Side-chain replacements in a minibinder against RNA polymerase subunit Rpo4

The target was DNA-directed RNA polymerase subunit Rpo4 from Candidatus Altarchaeales, or possibly one domain of it.

Target sequence: MKITEKNLTTLSHVREILLEREKLAIDGEPMTDDQKKLLNYANKFSKLSVRDTKELQKKLKEVNGYLSDAQIVKITDMLPKNIDEVRAIFSKDEKFNYNTDELKQILDCVALYM

Starting binder sequence: MIKEDLNRILIASKHRPPAIKKLFGGDDDDDDEEEIRRLHRELYIYVYKAVDDDGDDVLAIVIV

The predicted pose of the binder on its target:
């Protein structure tokens, strides 16, 4: 098996992939147990549509160009409501070094999709 | 996403912490959702596009 691409992704994208796989199972091979379990997880915890996820990711990058892809993915998956929640998400991330004004800008973006 | 990728989806985890094990166990234990959300802070999901030995497209979703 040869890997051609590797992309960090969001729960909303995982849900979209597995929902489309579920449609194919109607007339074809059933979903595996692992596929069903991950879809159930993504259905429970995905908060935004793929479209809204992509829009939020773009806005986050625009307000703070230093945010990494990994940081943006976590923000879009978790949708923090306040500064304490943002700090909790990134408590182990030594590269998450943003002042209060920068954190408020992130939260203002997130609030548009809540 | 193309149809061939969707027909061959592999699910893998490089780590099996208790929350991931509970997720794949399929239990309906709703009182653990907040703990699972907290554990999700530490997880990353990757989508891999791959080609198998027969030249067929494969999509893998990998939890790290």
């Amino acid at each position: 098996m040869k890997i051609t691409e590797k992309n960090l992704t969001t729960l909303s994208h995982v849900r979209e992939i597995l929902l489309e796989r579920e449609k194919l199972a109607i007339d074809g091979e059933p979903m595996t147990d692992d596929q069903k379990k991950l879809l159930n997880y993504a259905n429970k915890f995905s908060k935004l549509s793929v479209r809204d996820t992509k829009e939020l990711q773009k806005k986050l990058k625009e307000v703070n160009g230093y945010l990494s892809d990994a940081q943006i993915v976590k923000i879009t998956d978790m949708l923090p409501k306040n500064i304490d929640e943002v700090r909790a998400i990134f408590s182990k991330d030594e590269k998450f070094n943003y002042n209060t004004d920068e954190l408020k800008q992130i939260l203002d973006c997130v609030a548009l999709y809540m | 996403m193309i149809k061939e990728d969707l027909n061959r989806i592999l699910i893998a985890s490089k780590h099996r912490p208790p929350a991931i094990k509970k997720l794949f166990g399929g239990d309906d234990d709703d009182d653990d959702e907040e703990e699972i959300r907290r554990l999700h802070r530490e997880l990353y999901i990757y989508v891999y596009k791959a080609v198998d030995d027969d030249g067929d497209d494969v999509l893998a979703i990998v939890i790290v």

All structures and outcomes described here were computed predictions, and none was measured in a laboratory.

Round 1 changed binder His40 to Met, Tyr44 to Gly and Lys49 to Leu. Predicted affinity decreased sharply against the starting design, which remained the parent, meaning the best design so far. Binder His40 had hydrogen-bonded to target Tyr41 and Asp77, Tyr44 had rested against target Leu8, Ala70 and Lys74, and Lys49 had formed a salt bridge with target Glu5. The variant could not be placed reliably on the target, so its contacts were unknown. Lost polar interactions and a flexible glycine in the binder's second strand were both plausible causes.

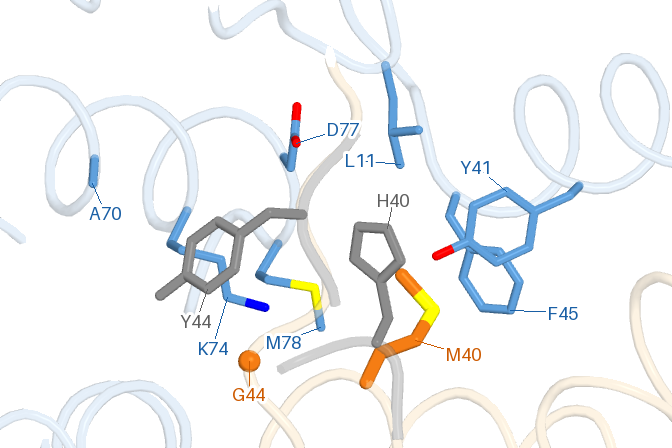
Binder His40 to Met and Tyr44 to Gly, with old side chains in gray, new ones in orange, and target residues including Tyr41, Lys74 and Asp77 in blue. Only one of the repeated predictions is pictured each time, with dashes for its possible hydrogen bonds; the text goes by what most predictions agree on, which may be fewer bonds.

Round 2 changed binder His40 to Arg, Glu42 to Asn and Ile45 to Leu. This design was predicted to bind better and became the parent. In the binder's third helix, Arg40 kept the hydrogen bond to target Tyr41, reached target Phe45 and bonded to the backbone of target Asp77, a setting that may suit a long side chain with a hydrogen-donating tip. Leu45 preserved the backbone pairing with target Thr9 and lay against target Leu11 and Val14. Asn42 gave up a salt bridge to target Lys92. No single replacement could be credited.

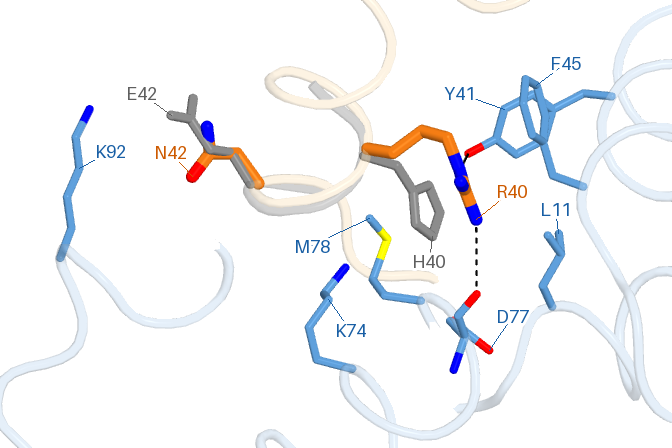
Binder His40 to Arg and Glu42 to Asn, with target Tyr41, Phe45, Asp77, Met78 and Lys92.

In round 3, binder Asn7 to Met, Ile11 to Arg and Tyr46 to Asp were together predicted to be harmful, and the parent was kept. Met7 gained contacts with target Arg21 and Gln35. However, Arg11 exchanged the isoleucine's packing against target Asp34, Gln35 and Leu38 for a salt bridge to Asp34. Asp46 touched only target Leu8, whereas the tyrosine had also covered Lys6 and Asn7. The lost packing may have outweighed the new interactions.

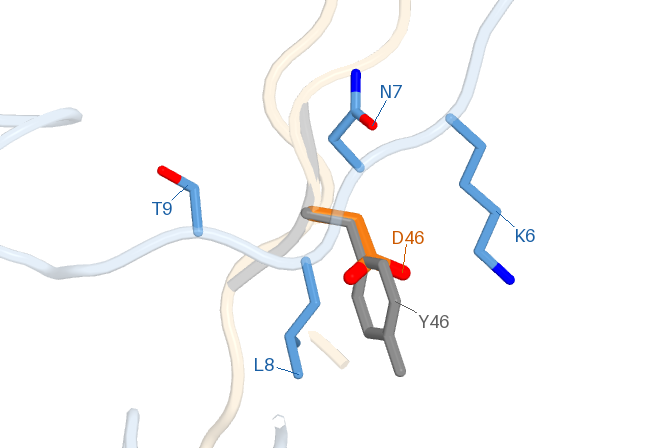
Binder Tyr46 to Asp, with target Lys6, Asn7, Leu8 and Thr9.

Round 4 changed binder Leu6 to Glu and Asp53 to Phe. Predicted affinity was essentially unchanged, and neither replacement was retained. Leu6, in the first helix, had leaned on target Glu20 and Leu24, while Glu6 only grazed target Arg21 and Leu24. Phe53 lost the aspartate's hydrogen bond to the backbone of target Met1. Both original contacts therefore appeared dispensable.

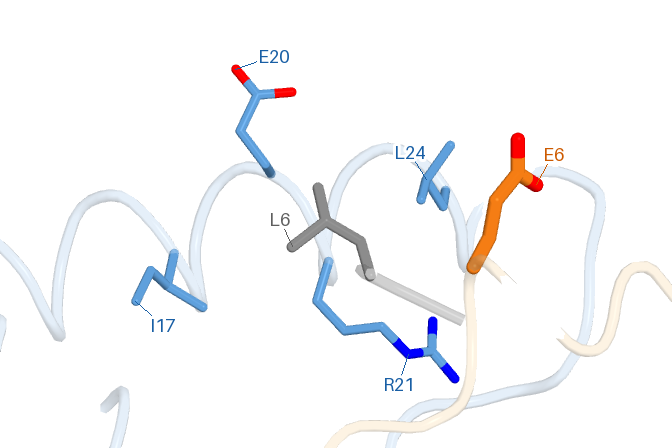
Binder Leu6 to Glu, with target Ile17, Glu20, Arg21 and Leu24.

Round 5 combined binder Leu6 to Gln, Phe24 to Tyr and Arg40 to Glu. The variant was predicted to bind worse and was set aside. Glu40 still hydrogen-bonded to target Tyr41 but lost target Phe45 and the bond to the Asp77 backbone, consistent with a shorter side chain that cannot donate to a carbonyl oxygen. Tyr24 shifted from target Tyr41 to Lys37, and Gln6 lost target Glu20, so position 40 was not necessarily the only cause.

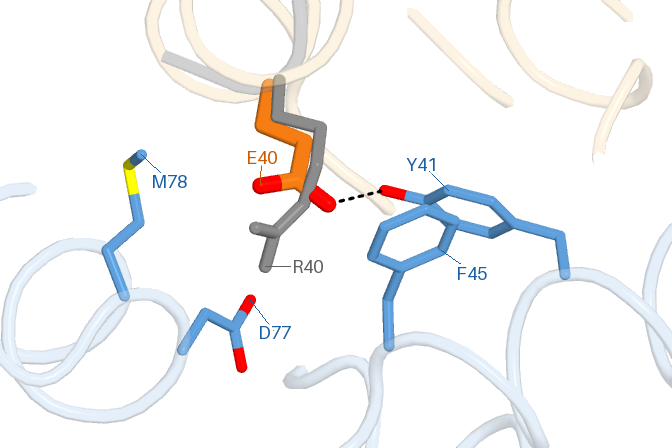
Binder Arg40 to Glu, with target Tyr41, Phe45, Asp77 and Met78.

Round 6 changed binder Tyr44 to Glu and Ile61 to Met, a pair predicted to be very harmful. The parent was kept. Glu44 stayed against target Leu8 but lost the ring's contact with target Lys74, despite the complementary charge. In the third strand, Met61 retained the hydrophobic patch of target Val14, Leu18 and Leu38 and added Ile17. These modest changes did not explain so large a decline, although a charge beside a leucine or the flexibility of methionine could have contributed.

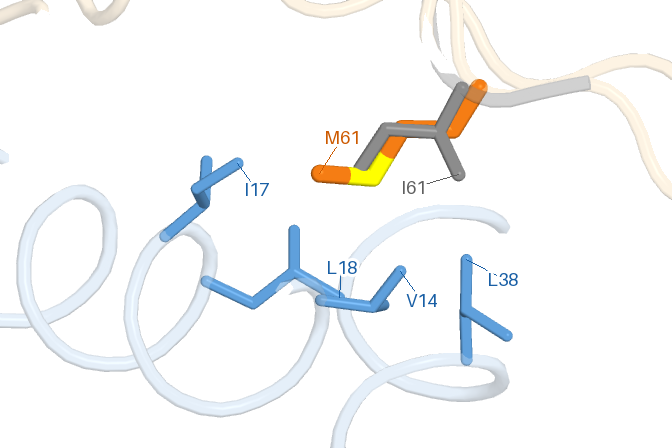
Binder Ile61 to Met, with target Val14, Ile17, Leu18 and Leu38.

In round 7, the binder replacements were Ile9 to Leu and Phe24 to Leu. Predicted affinity increased, and both were carried forward. Leu9, in a loop, kept the contact with target Arg21 and the backbone hydrogen bond to target Gln35, and also reached target Ile17. In the second helix, binder Leu24 touched target Lys37 as well as Leu38 and Tyr41. Elsewhere, binder Arg37 gained a salt bridge to target Glu85. Both positions stayed hydrophobic, suggesting that the benefit came from a better fit of shape.

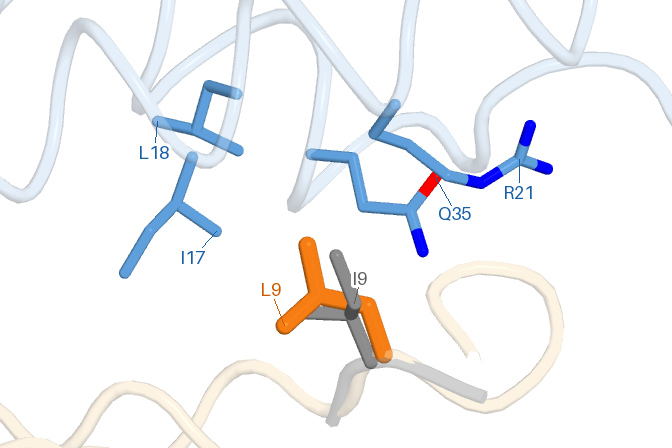
Binder Ile9 to Leu, with target Ile17, Leu18, Arg21 and Gln35.

Round 8 changed binder Leu10 to Arg, Pro18 to Ser and Leu43 to Thr. The set was predicted to be helpful and gave the new parent. Arg10 settled against target Met1, which the leucine had only brushed. Ser18, like the proline, made no lasting target contact, and Thr43 kept the backbone hydrogen bond to target Lys74. Some contacts disappeared, including the hydrogen bond from binder Arg40 to target Tyr41. The interface thus offered little explanation, though removing a proline from the second helix might have helped the binder's own fold.

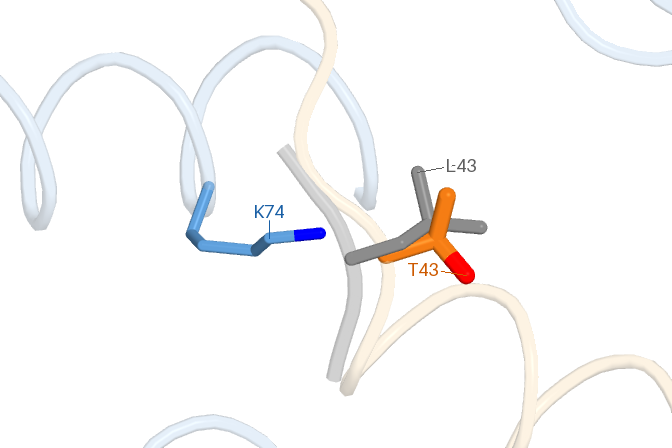
Binder Leu43 to Thr, with target Lys74.

Round 9 introduced binder Tyr44 to Thr, Tyr48 to Glu and Ala60 to Arg. They were predicted to be harmless but brought no gain and were not kept. Thr44 only skimmed target Leu8 and Lys74. Glu48 maintained contact with target Ile3 and Lys6 and added a salt bridge to that lysine, while Arg60 reached target Met1. Either the ring at position 44 was dispensable or the new contacts offset its loss.

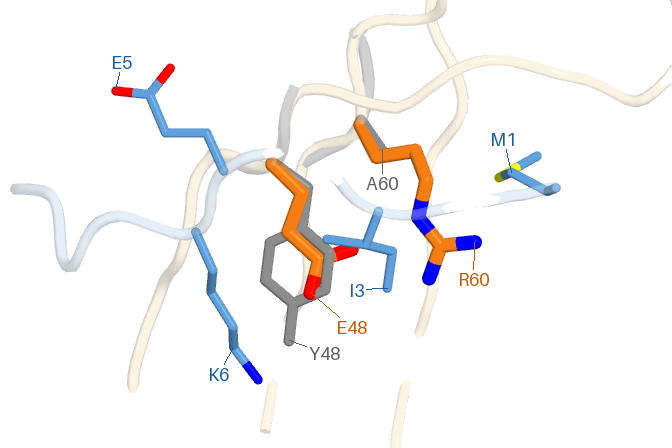
Binder Tyr48 to Glu and Ala60 to Arg, with target Met1, Ile3, Glu5 and Lys6.

With binder Leu6 to Tyr and Leu9 to Gln in round 10, predicted affinity decreased, and the parent stood. Tyr6 still lay against target Glu20 and Leu24, though the backbone hydrogen bond to target Arg21 was gone. Gln9 kept its own backbone bond but lost packing with target Ile17 and Gln35. Because position 6 had tolerated glutamate, the polar residue at position 9 seemed the likelier cause.

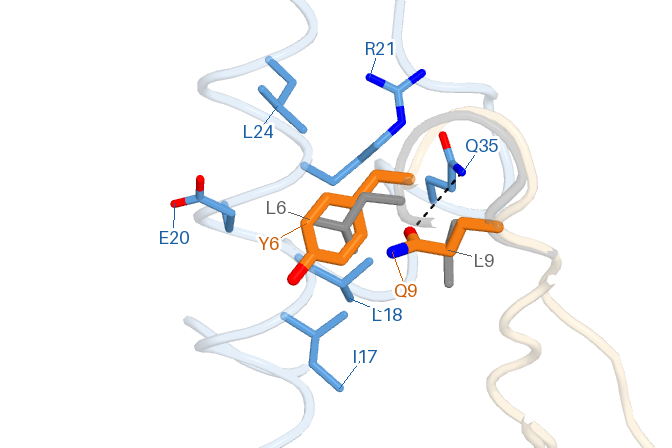
Binder Leu9 to Gln and Leu6 to Tyr, with target Ile17, Glu20, Arg21, Leu24 and Gln35.

Round 11 changed only binder Tyr44 to Thr and Tyr48 to Glu. The variant was predicted to bind about as well as the parent, which was retained. Contact with target Leu8 and Lys74 again faded at position 44, and Glu48 again formed a salt bridge with target Lys6, which now also lay near the like charge of binder Lys14. The neutral outcome of round 9 had evidently not required Arg60.

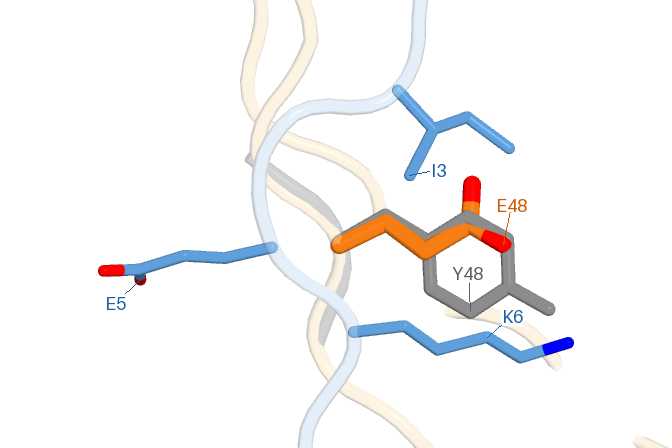
Binder Tyr48 to Glu, with target Ile3, Glu5 and Lys6.

Round 12 paired binder Ala12 to Ile with Tyr48 to Glu. Predicted affinity held steady, and the parent did not change. Neither residue at position 12 engaged the target consistently. Glu48 here touched only target Ile3 and formed no salt bridge. With Tyr44 in place, glutamate at position 48 thus appeared tolerated but offered no evident advantage.

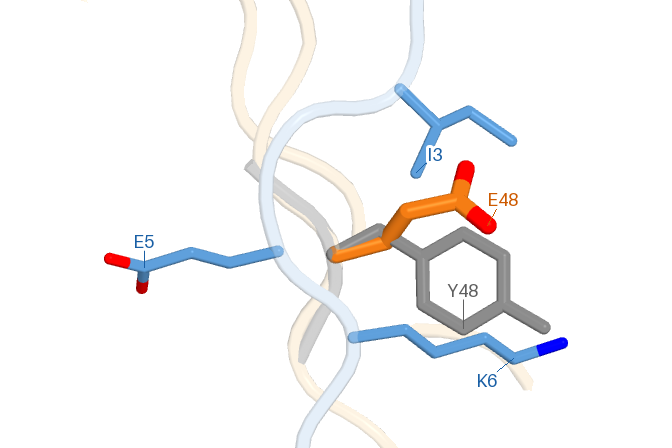
Binder Tyr48 to Glu, shown alongside target Ile3, Glu5 and Lys6.

In round 13, binder Arg8 to Asn, Tyr44 to Thr and Tyr48 to Glu were predicted to be harmless, without displacing the parent. Position 8 had no persistent target contact before or after. Thr44 and Glu48 behaved as in round 11, trading packing against target Leu8 and Lys74 for a salt bridge to target Lys6.

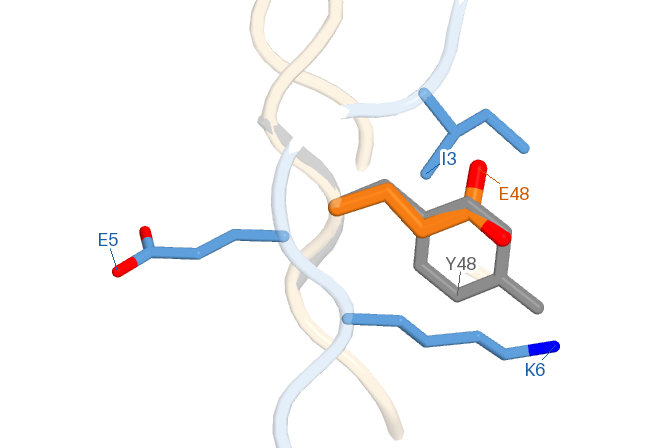
Target Ile3, Glu5 and Lys6 around the binder replacement Tyr48 to Glu.

Round 14 changed binder Leu9 to Asn, Ile11 to Met and Tyr44 to Glu. The design was predicted to bind worse and was dropped. Asn9 lost target Ile17 and Arg21 and scarcely reached Gln35. Met11 held none of the isoleucine's contacts with target Asp34, Gln35 and Leu38, and Glu44 again lost target Lys74. Binder Lys3 and Leu6 also shed contacts, suggesting that the binder's N-terminal region had loosened from the target helices.

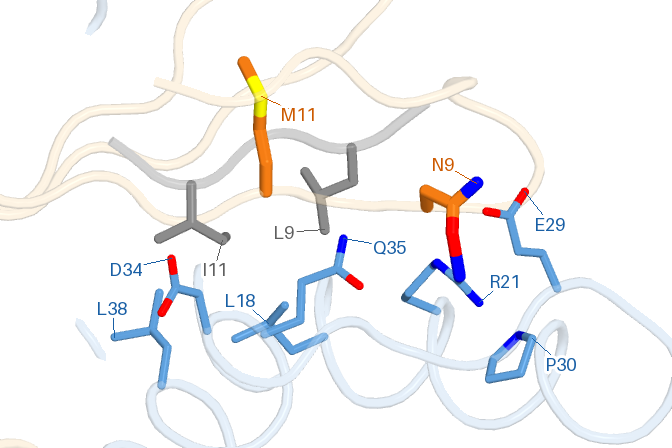
Binder Leu9 to Asn and Ile11 to Met, with target Leu18, Arg21, Asp34, Gln35 and Leu38.

Round 15 changed binder Leu9 to Ser, Tyr44 to Glu and Tyr46 to Glu. Predicted affinity decreased greatly, and the parent was kept. Ser9 added a hydrogen bond to target Gln35 but lost the leucine's packing against target Ile17, Arg21 and Gln35. Both glutamates touched only target Leu8, giving up target Lys74 at position 44 and target Lys6 and Asn7 at position 46. The loss of nonpolar surface in separate regions, with neighboring negative charges on one strand face, probably contributed.

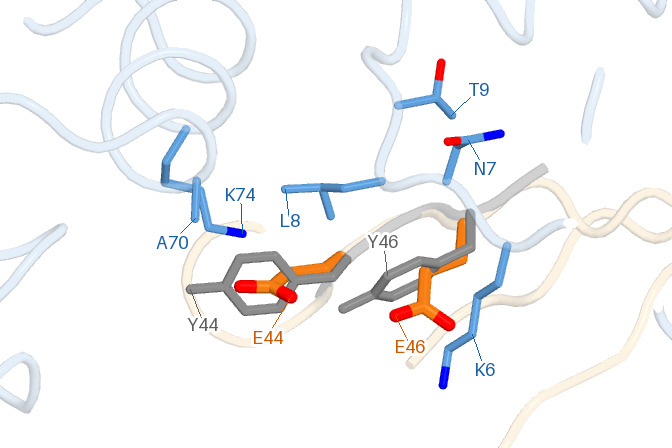
Binder Tyr46 to Glu and Tyr44 to Glu, with target Lys6, Asn7, Leu8, Ala70 and Lys74.

In round 16, binder Leu24 to Ser and Lys49 to Glu were predicted to be harmful and were not adopted. Ser24 touched target Lys37 in place of Tyr41. Glu49 preserved the backbone pairing with target Thr4 and Glu5, but the salt bridge to Glu5 became a close approach of like charges. That repulsion, the lost contact with the aromatic ring, or both could have accounted for the result.

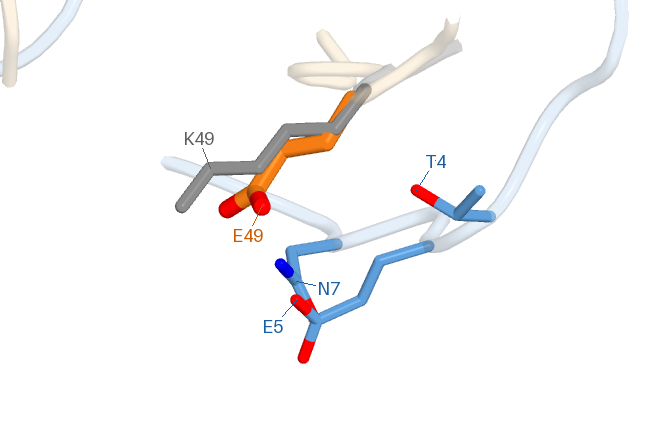
Binder Lys49 to Glu, with target Thr4, Glu5 and Asn7.

The best design overall was the parent established in round 8. It carried Ile9 to Leu, Leu10 to Arg, Pro18 to Ser, Phe24 to Leu, His40 to Arg, Glu42 to Asn, Leu43 to Thr and Ile45 to Leu. It was predicted to bind far better than the starting design, and its interface was modelled with confidence.

Final binder sequence: MIKEDLNRLRIASKHRPSAIKKLLGGDDDDDDEEEIRRLRRNTYLYVYKAVDDDGDDVLAIVIV

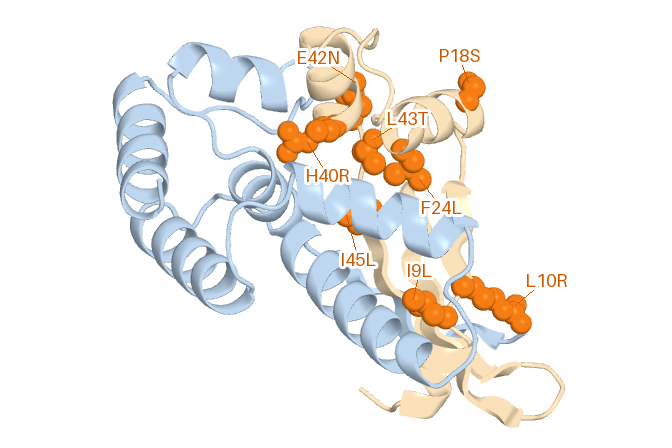
The final complex, with the target in pale blue, the binder in pale orange and side chains that differ from the start as orange spheres.

Taken together, the predictions favored a binder whose second strand paired with the target's N-terminal strand through the backbones of Leu45, Val47, Lys49 and Val51. Along that strand they favored tyrosines at positions 44 and 46 over target Leu8, an aliphatic residue at 45 against target Val14, and lysine at 49 opposite target Glu5. Against the target helices they favored binder Leu9, Ile11, Leu24 and Ile61, all branched and hydrophobic, along with binder Arg40 reaching target Tyr41, Phe45, Met78 and the Asp77 backbone. Binder positions 6, 8, 12, 48, 53 and 60 each accepted a replacement with little predicted effect, and position 44 accepted threonine alongside Glu48.

The predictions disfavored designs with polar residues at binder position 9, arginine or methionine at 11, serine or tyrosine at 24, or acidic residues at 40, 44, 46 or 49. The designs containing Met61 or the combination of Met40, Gly44 and Leu49 also fared poorly. Because every round combined replacements, these preferences remained inferences, but a new salt bridge or hydrogen bond gave no net predicted gain when it came at the cost of hydrophobic packing at positions 9 or 11.